User: The target is a helix-turn-helix domain protein from Pelotomaculum: MKLFTIDDVSELISRIQADEAISLKLYTVGEVAKILKLNRITVYNYIKMKKLKATKIGRAYRIIETDLLDFVQEDIQKAANKKAYN

The starting nanobody, numbered sequentially, is: QVQLQESGGGSVQAGGSLTLSCAASGYTDGNWYMGWFRQAPGKENEGVAAIFIFLSRTTYADSVKGRFTISRDNAKDTVYLRMNSLKPEDTAIYYCASIVYDFYSGDVEAYWGQGTQVTVSS

The predicted pose of the binder on its target:
Amino acid sequence: MKLFTIDDVSELISRIQADEAISLKLYTVGEVAKILKLNRITVYNYIKMKKLKATKIGRAYRIIETDLLDFVQEDIQKAANKKAYN
Amino acid sequence: QVQLQESGGGSVQAGGSLTLSCAASGYTDGNWYMGWFRQAPGKENEGVAAIFIFLSRTTYADSVKGRFTISRDNAKDTVYLRMNSLKPEDTAIYYCASIVYDFYSGDVEAYWGQGTQVTVSS
Repeated sequence: MKLFTIDDVSELISRIQADEAISLKLYTVGEVAKILKLNRITVYNYIKMKKLKATKIGRAYRIIETDLLDFVQEDIQKAANKKAYN
Repeated sequence: QVQLQESGGGSVQAGGSLTLSCAASGYTDGNWYMGWFRQAPGKENEGVAAIFIFLSRTTYADSVKGRFTISRDNAKDTVYLRMNSLKPEDTAIYYCASIVYDFYSGDVEAYWGQGTQVTVSS
């Protein structure tokens, strides 16, 4: 019996933004790289490609926590869709 | 591969409390989300609660908000579901689930445990 799928988990996950109190936590590129286990160059590339929303404050990027969650959820959902199609 | 082991289920009277545990083992570095689902006889499975591991952000089904709390112990790769003010309609098999994802390869997998029974009697 198939109890649940990646889509079932993804649907529940997508509500994290809607259910949380508004958060204005800001992260640096370095902090995002640590959280996502990516190198800094990869994170900068995601920002430049407009896949990860970021705002410059002075000379540095800052990433809002909700935008970071959206990025991760979107990327996982795309991977799940690709896996299901194949 | 990730293995998930639920524990803490049992029988309790309405108004009571239980805490479920889900211990993750194996390749846990790629666990981005963990959550709890439940299935009662004759019903579709229902997402109960989930946590985004690295930011400790959570969500709940409307039916359990204010009564259930999901939490995480980083040191033990363990997620908990504290269930208070239990009702007979909470009776179900509760399953822990996780999403494992690798940004570089694009690989995504979902894992779930064997389930633990929660029975709430009037």

Expert: All structures and outcomes here come from comparing computed predictions, not from measurements.

User: Consider Phe54→Val + Tyr101→Phe in the binder. Phe54 in CDR2 touches target Lys37; Tyr101 in CDR3 hydrogen-bonds to target Asp75 and contacts Ile76 and Ala79. Does this raise, lower, or preserve binding?

Expert: It lowers predicted binding sharply, leaving no reliable pose. Losing the hydroxyl's bond may matter, but either swap could be responsible.

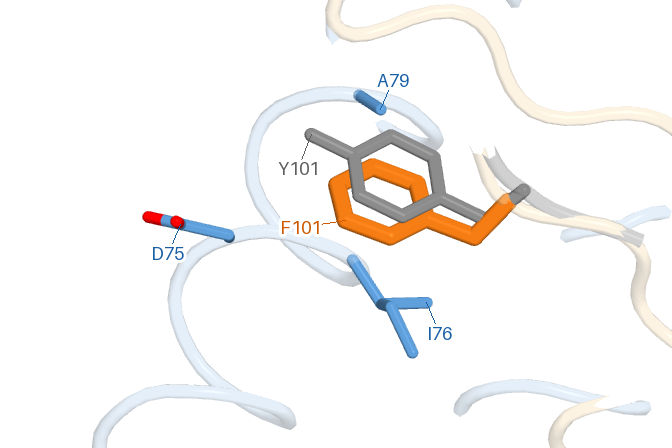
Tyr101→Phe beside target Asp75, Ile76 and Ala79, with the old side chain gray, the new orange and target residues blue. Here and below, any dashes link polar atoms that lie close in one sampled model; some don't hold up in repeat predictions, and the text doesn't count them.

User: Say we engineer in Arg57→Phe + Tyr104→Val. Arg57 in CDR2 forms salt bridges with target Glu20 and Glu65; Tyr104 in CDR3 meets target Leu38 and Asn39's backbone. Gain, loss, or no real change?

Expert: A large predicted loss. The pose is uncertain, though neither new side chain can make the old polar bonds.

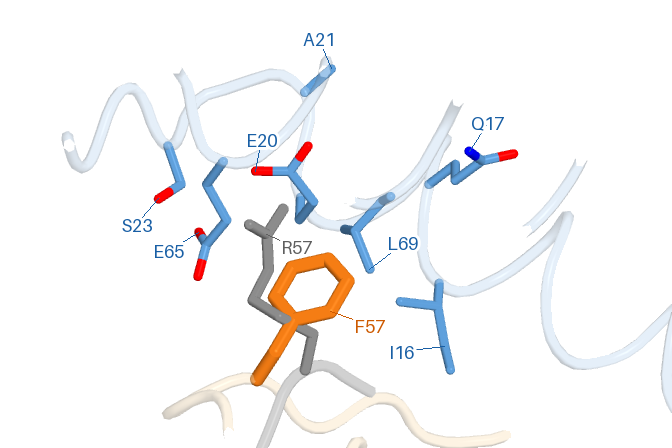
Arg57→Phe near target Glu20, Glu65 and Leu69.

User: Leu55 in CDR2 rests against target Ile35, Glu65 and Leu69; Glu109 in CDR3 pairs with target Lys83. Does Leu55→Asp + Glu109→Ser give better affinity than the incumbent, still the starting design?

Expert: No, far poorer predicted affinity, without a settled pose. Aspartate may suit that greasy, partly acidic patch badly, and serine cannot form a salt bridge.

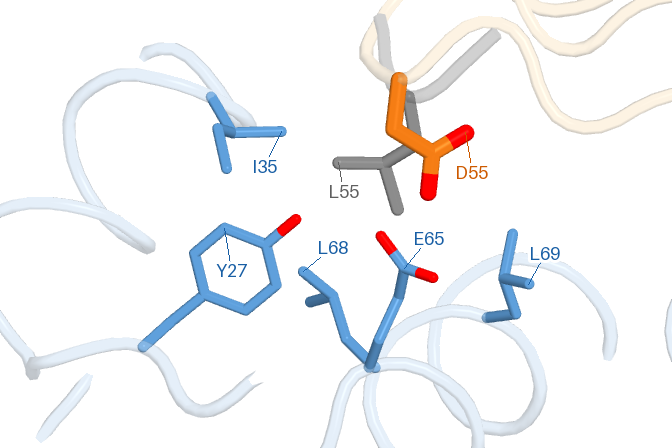
Leu55→Asp, overlaid on the earlier pose, near target Ile35, Glu65 and Leu69.

User: Ala97 in CDR3 touches target Phe4, and Tyr101 bonds to target Asp75. Is Ala97→Phe + Tyr101→Arg a weaker or stronger partner?

Expert: Weaker, the prediction suggests. No dependable pose emerges to explain why.

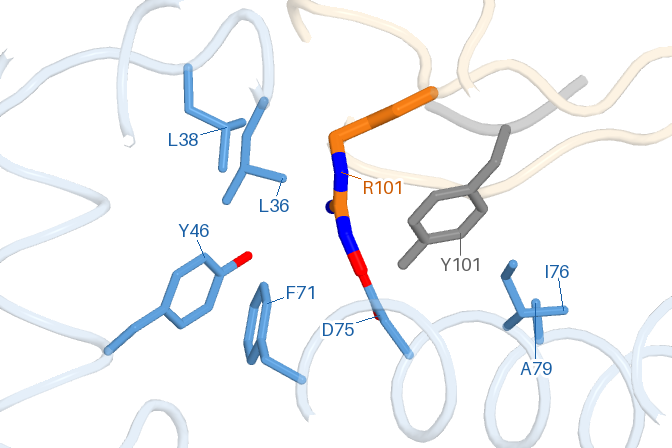
Tyr101→Arg near target Phe71, Asp75 and Ile76.

User: Consider Ile99→Leu + Phe103→Leu in CDR3. Ile99 contacts target Ile6, Val9 and Ile76; Phe103 sits among target Leu36, Leu38, Phe71, Val72 and Asp75. Does binding rise, fall, or hold?

Expert: Predicted binding falls, with the pose unresolved. Both swaps stay hydrophobic, so shape probably matters.

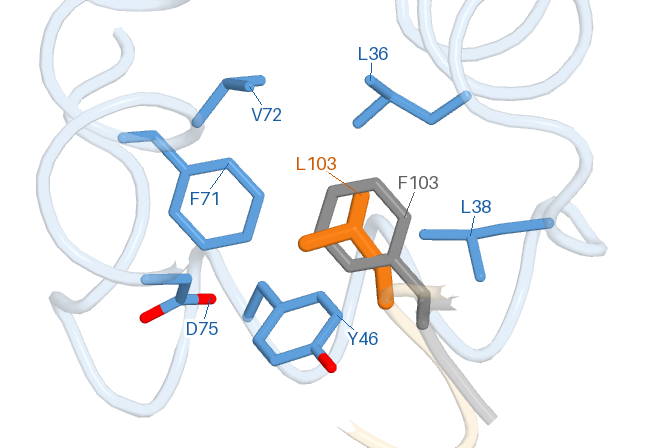
Phe103→Leu among target Leu36, Leu38 and Phe71.

User: Say we introduce Tyr101→Arg alone, replacing the ring against target Asp75, Ile76 and Ala79. Gain, loss, or no real change?

Expert: A steep predicted loss, with no clear pose. A positive charge apparently cannot substitute for tyrosine, despite the nearby acid. Phe97 may soften this loss in the earlier paired design.

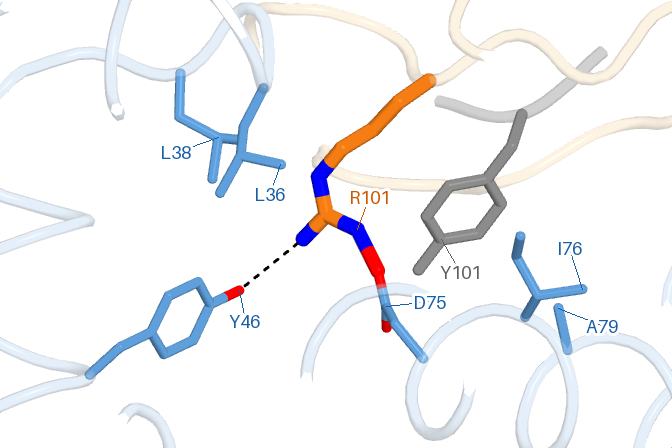
Tyr101→Arg near target Asp75, Ile76 and Ala79.

User: Does Glu109→Val, replacing the partner of target Lys83, give better affinity than the incumbent?

Expert: No, much poorer computed affinity, and no trustworthy pose. This single swap suggests the salt bridge is important.

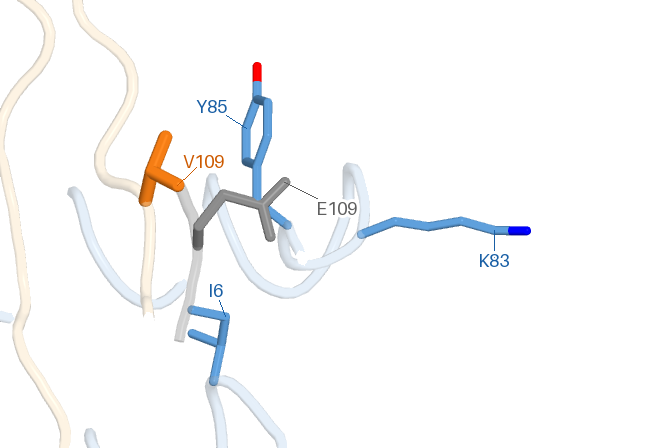
Glu109→Val near target Ile6 and Lys83.

User: Trp32 in CDR1 leans on target Leu36 and Ile76. Is Trp32→Phe a weaker or stronger partner?

Expert: Stronger, as modelled, and it becomes the incumbent. Phe32 keeps only Leu36. Elsewhere, Tyr104 gains a hydrogen bond to target Asn39, while Tyr60's backbone loses one to target Arg15. The smaller ring may let the binder settle differently.

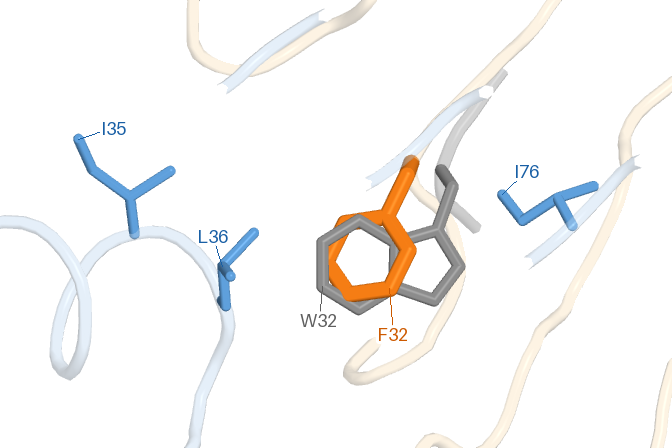
Trp32→Phe beside target Ile35, Leu36 and Ile76.

User: Consider Thr59→Glu + Ala110→Ile. Thr59 in CDR2 contacts target Leu12 and Ile16 and bonds to Arg15's backbone; Ala110 in CDR3 touches target Ile6. Does this raise, lower, or preserve binding?

Expert: It lowers predicted binding greatly. Glu59 only grazes target Arg15, Ile110 meets target Ala80, and framework Tyr95 and Trp112 lose target Leu3 and Phe4. The hold on the target's N-terminus seems to loosen.

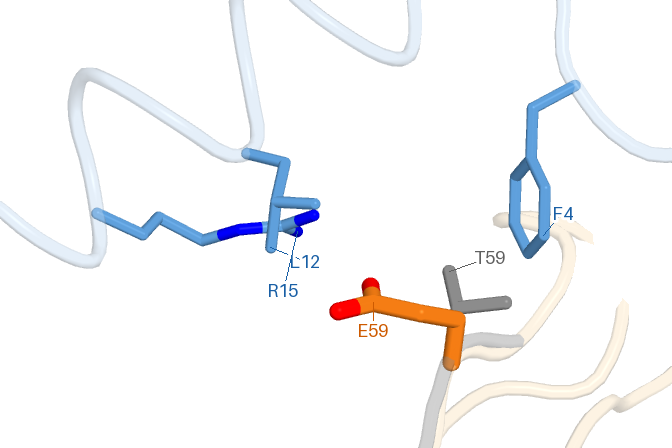
Thr59→Glu near target Leu12 and Arg15, with the old binder overlaid on the new pose.

User: Say we introduce Ala97→Val, where alanine now just brushes target Val9. Gain, loss, or no real change?

Expert: No real predicted change, so the incumbent stays. Valine reaches target Phe4 and Val9, apparently adding too little by itself.

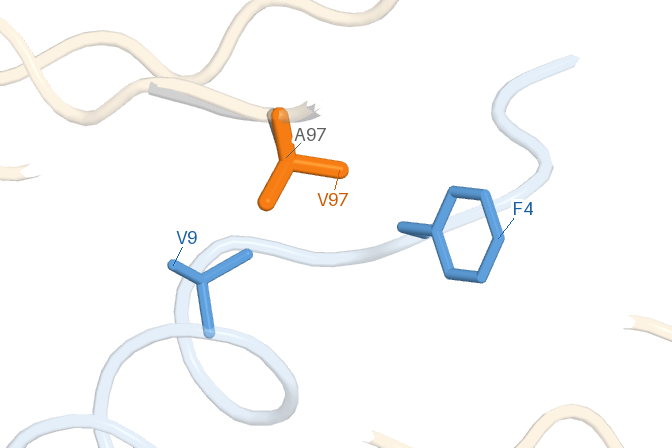
Ala97→Val beside target Phe4 and Val9.

User: Phe54 now contacts target Ile35, and Ala97 skims target Val9. Does Phe54→Pro + Ala97→Val give better affinity than the incumbent?

Expert: Yes, better predicted affinity, and both swaps carry forward. Pro54 keeps Ile35, Val97 meets target Phe4 and Val9, and Val108 gains target Ala80, though Arg57 loses target Leu69. Since valine alone changes little, proline probably helps, perhaps by stiffening CDR2 or acting together with valine.

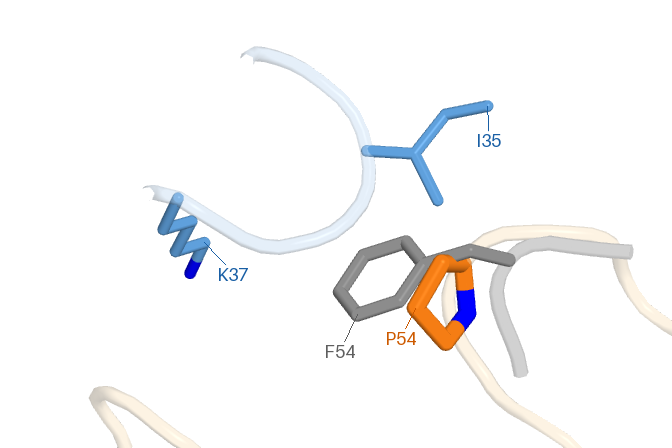
Phe54→Pro near target Ile35 and Lys37.

User: Tyr101 bonds to target Asp75; Val108 in CDR3 lies against target Ile6, Ala79 and Ala80. Is Tyr101→Asn + Val108→Met a weaker or stronger partner?

Expert: Much weaker in the prediction, with no convincing pose. Asparagine may be too short to replace the ring, though methionine could also hurt.

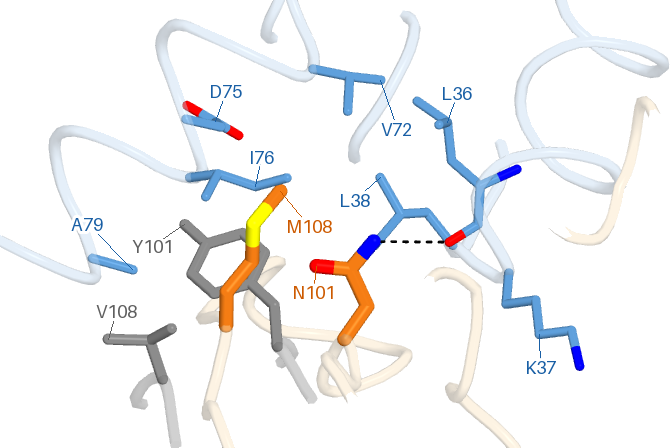
Tyr101→Asn + Val108→Met with target Asp75, Ile76 and Ala79.

User: Consider Phe52→Tyr + Phe103→Tyr. Phe52 in CDR2 touches target Leu69 and Val72; Phe103 nestles among target Leu36, Leu38, Tyr46 and Phe71. Does binding rise, fall, or hold?

Expert: Modelled binding falls sharply, and the pose is uncertain. Burying a hydroxyl in either greasy site may be costly.

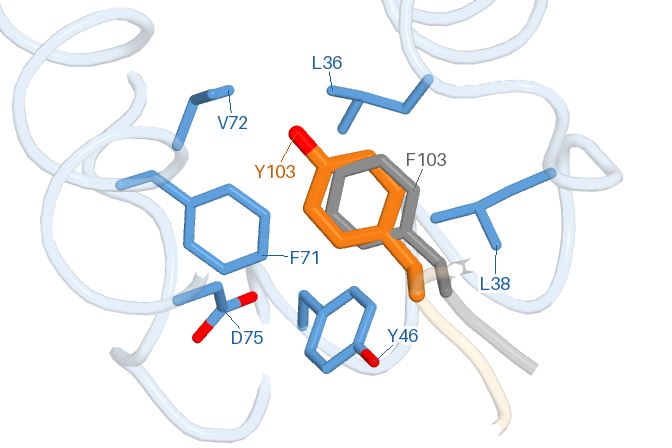
Phe103→Tyr among target Leu36, Tyr46 and Phe71.

User: Say we make Phe32→Leu + Ile51→Tyr. Phe32 contacts target Leu36; Ile51 in CDR2 scarcely reaches target Ile16. Gain, loss, or no real change?

Expert: A large predicted loss. Leu32 shifts to target Ile76, Tyr51 finds no lasting contact, and Tyr33, Phe37 and Thr59 lose target Val72, Val9 and Leu12, respectively. Either swap may disturb neighboring packing.

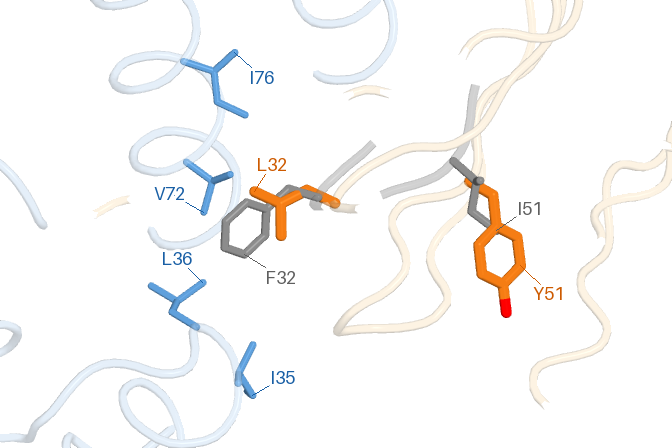
Phe32→Leu + Ile51→Tyr with target Leu36, Val72 and Ile76.

User: Ala50 in CDR2 touches target Leu12, and Ala110 touches target Ile6. Does Ala50→Thr + Ala110→Trp give better affinity than the incumbent?

Expert: Yes, better predicted affinity, and both are kept. Thr50 contacts target Leu12 and Ile16; Trp110 spans target Phe4, Val9, Ala80 and Lys83. They hydrogen-bond to the backbones of Leu12 and Phe4, respectively. Both plausibly fill spare room, but their contributions cannot be separated.

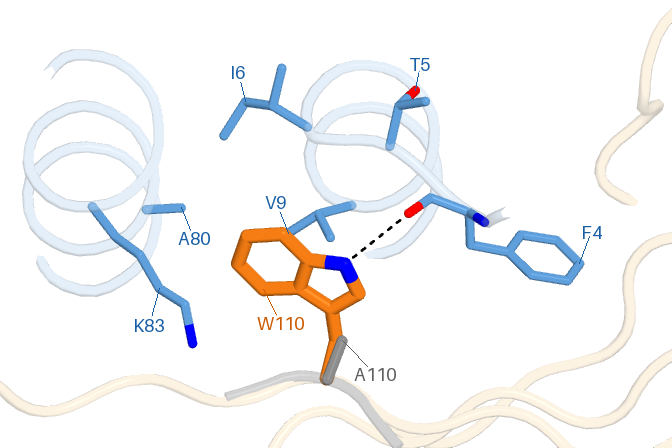
Ala110→Trp among target Phe4, Val9, Ala80 and Lys83.

User: With Trp110 so placed, and Phe103 in the pocket around target Leu36 and Phe71, is Phe103→Trp + Trp110→Tyr a weaker or stronger partner?

Expert: Far weaker, as computed. Trp103 keeps the pocket contacts and bonds to target Leu36's backbone, but Tyr110 touches only target Ile6 and Val9. Losing Trp110's reach may explain it, although Trp103 could also crowd its site.

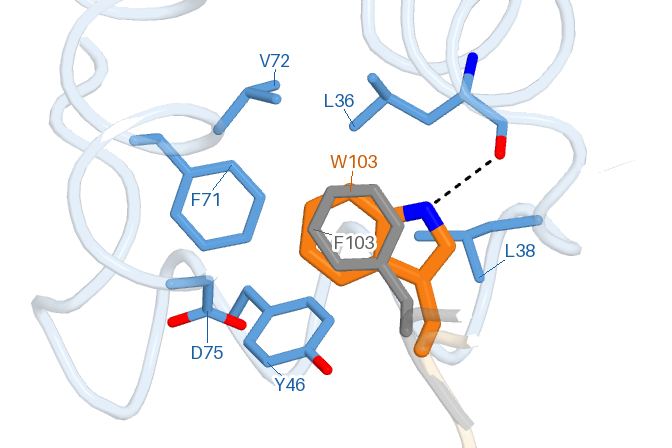
Phe103→Trp among target Leu36, Leu38 and Phe71.

User: Which design is best overall?

Expert: Trp32→Phe + Ala50→Thr + Phe54→Pro + Ala97→Val + Ala110→Trp, predicted to bind far better than the start: QVQLQESGGGSVQAGGSLTLSCAASGYTDGNFYMGWFRQAPGKENEGVATIFIPLSRTTYADSVKGRFTISRDNAKDTVYLRMNSLKPEDTAIYYCVSIVYDFYSGDVEWYWGQGTQVTVSS

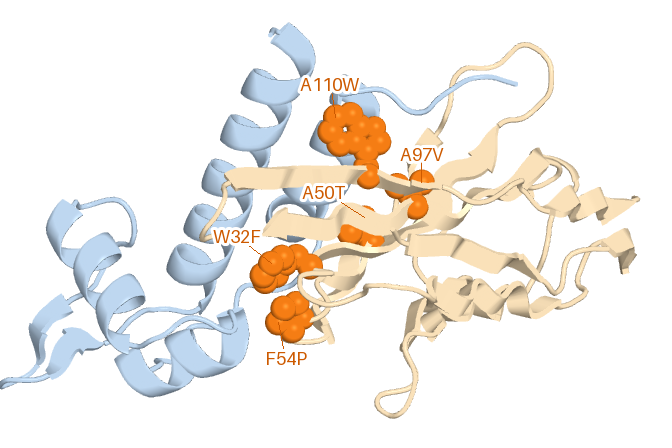
The final complex, target pale blue and binder pale orange, with changed side chains as orange spheres.

User: What does this target want from a binder?

Expert: The predictions favor closely fitted hydrophobic packing: Phe103 in the pocket around target Leu36 and Phe71, Phe32 against target Leu36, Phe52 against target Leu69 and Val72, and Ile99 against target Val9 and Leu12. They also favor side chains that both pack and hydrogen-bond, namely Tyr101 at target Asp75 and the pair Thr50 and Trp110 at target Leu12 and Phe4. Pro54 with Val97 suits the interface too.

Complementary charges are favored as well, with Glu109 facing target Lys83 and probably Arg57 facing target Glu65. The clearest swaps to avoid are Tyr101→Arg and Glu109→Val. Paired swaps also caution, less directly, against resizing Phe103, putting a negative charge in place of Leu55, or adding hydroxyls to Phe52 and Phe103.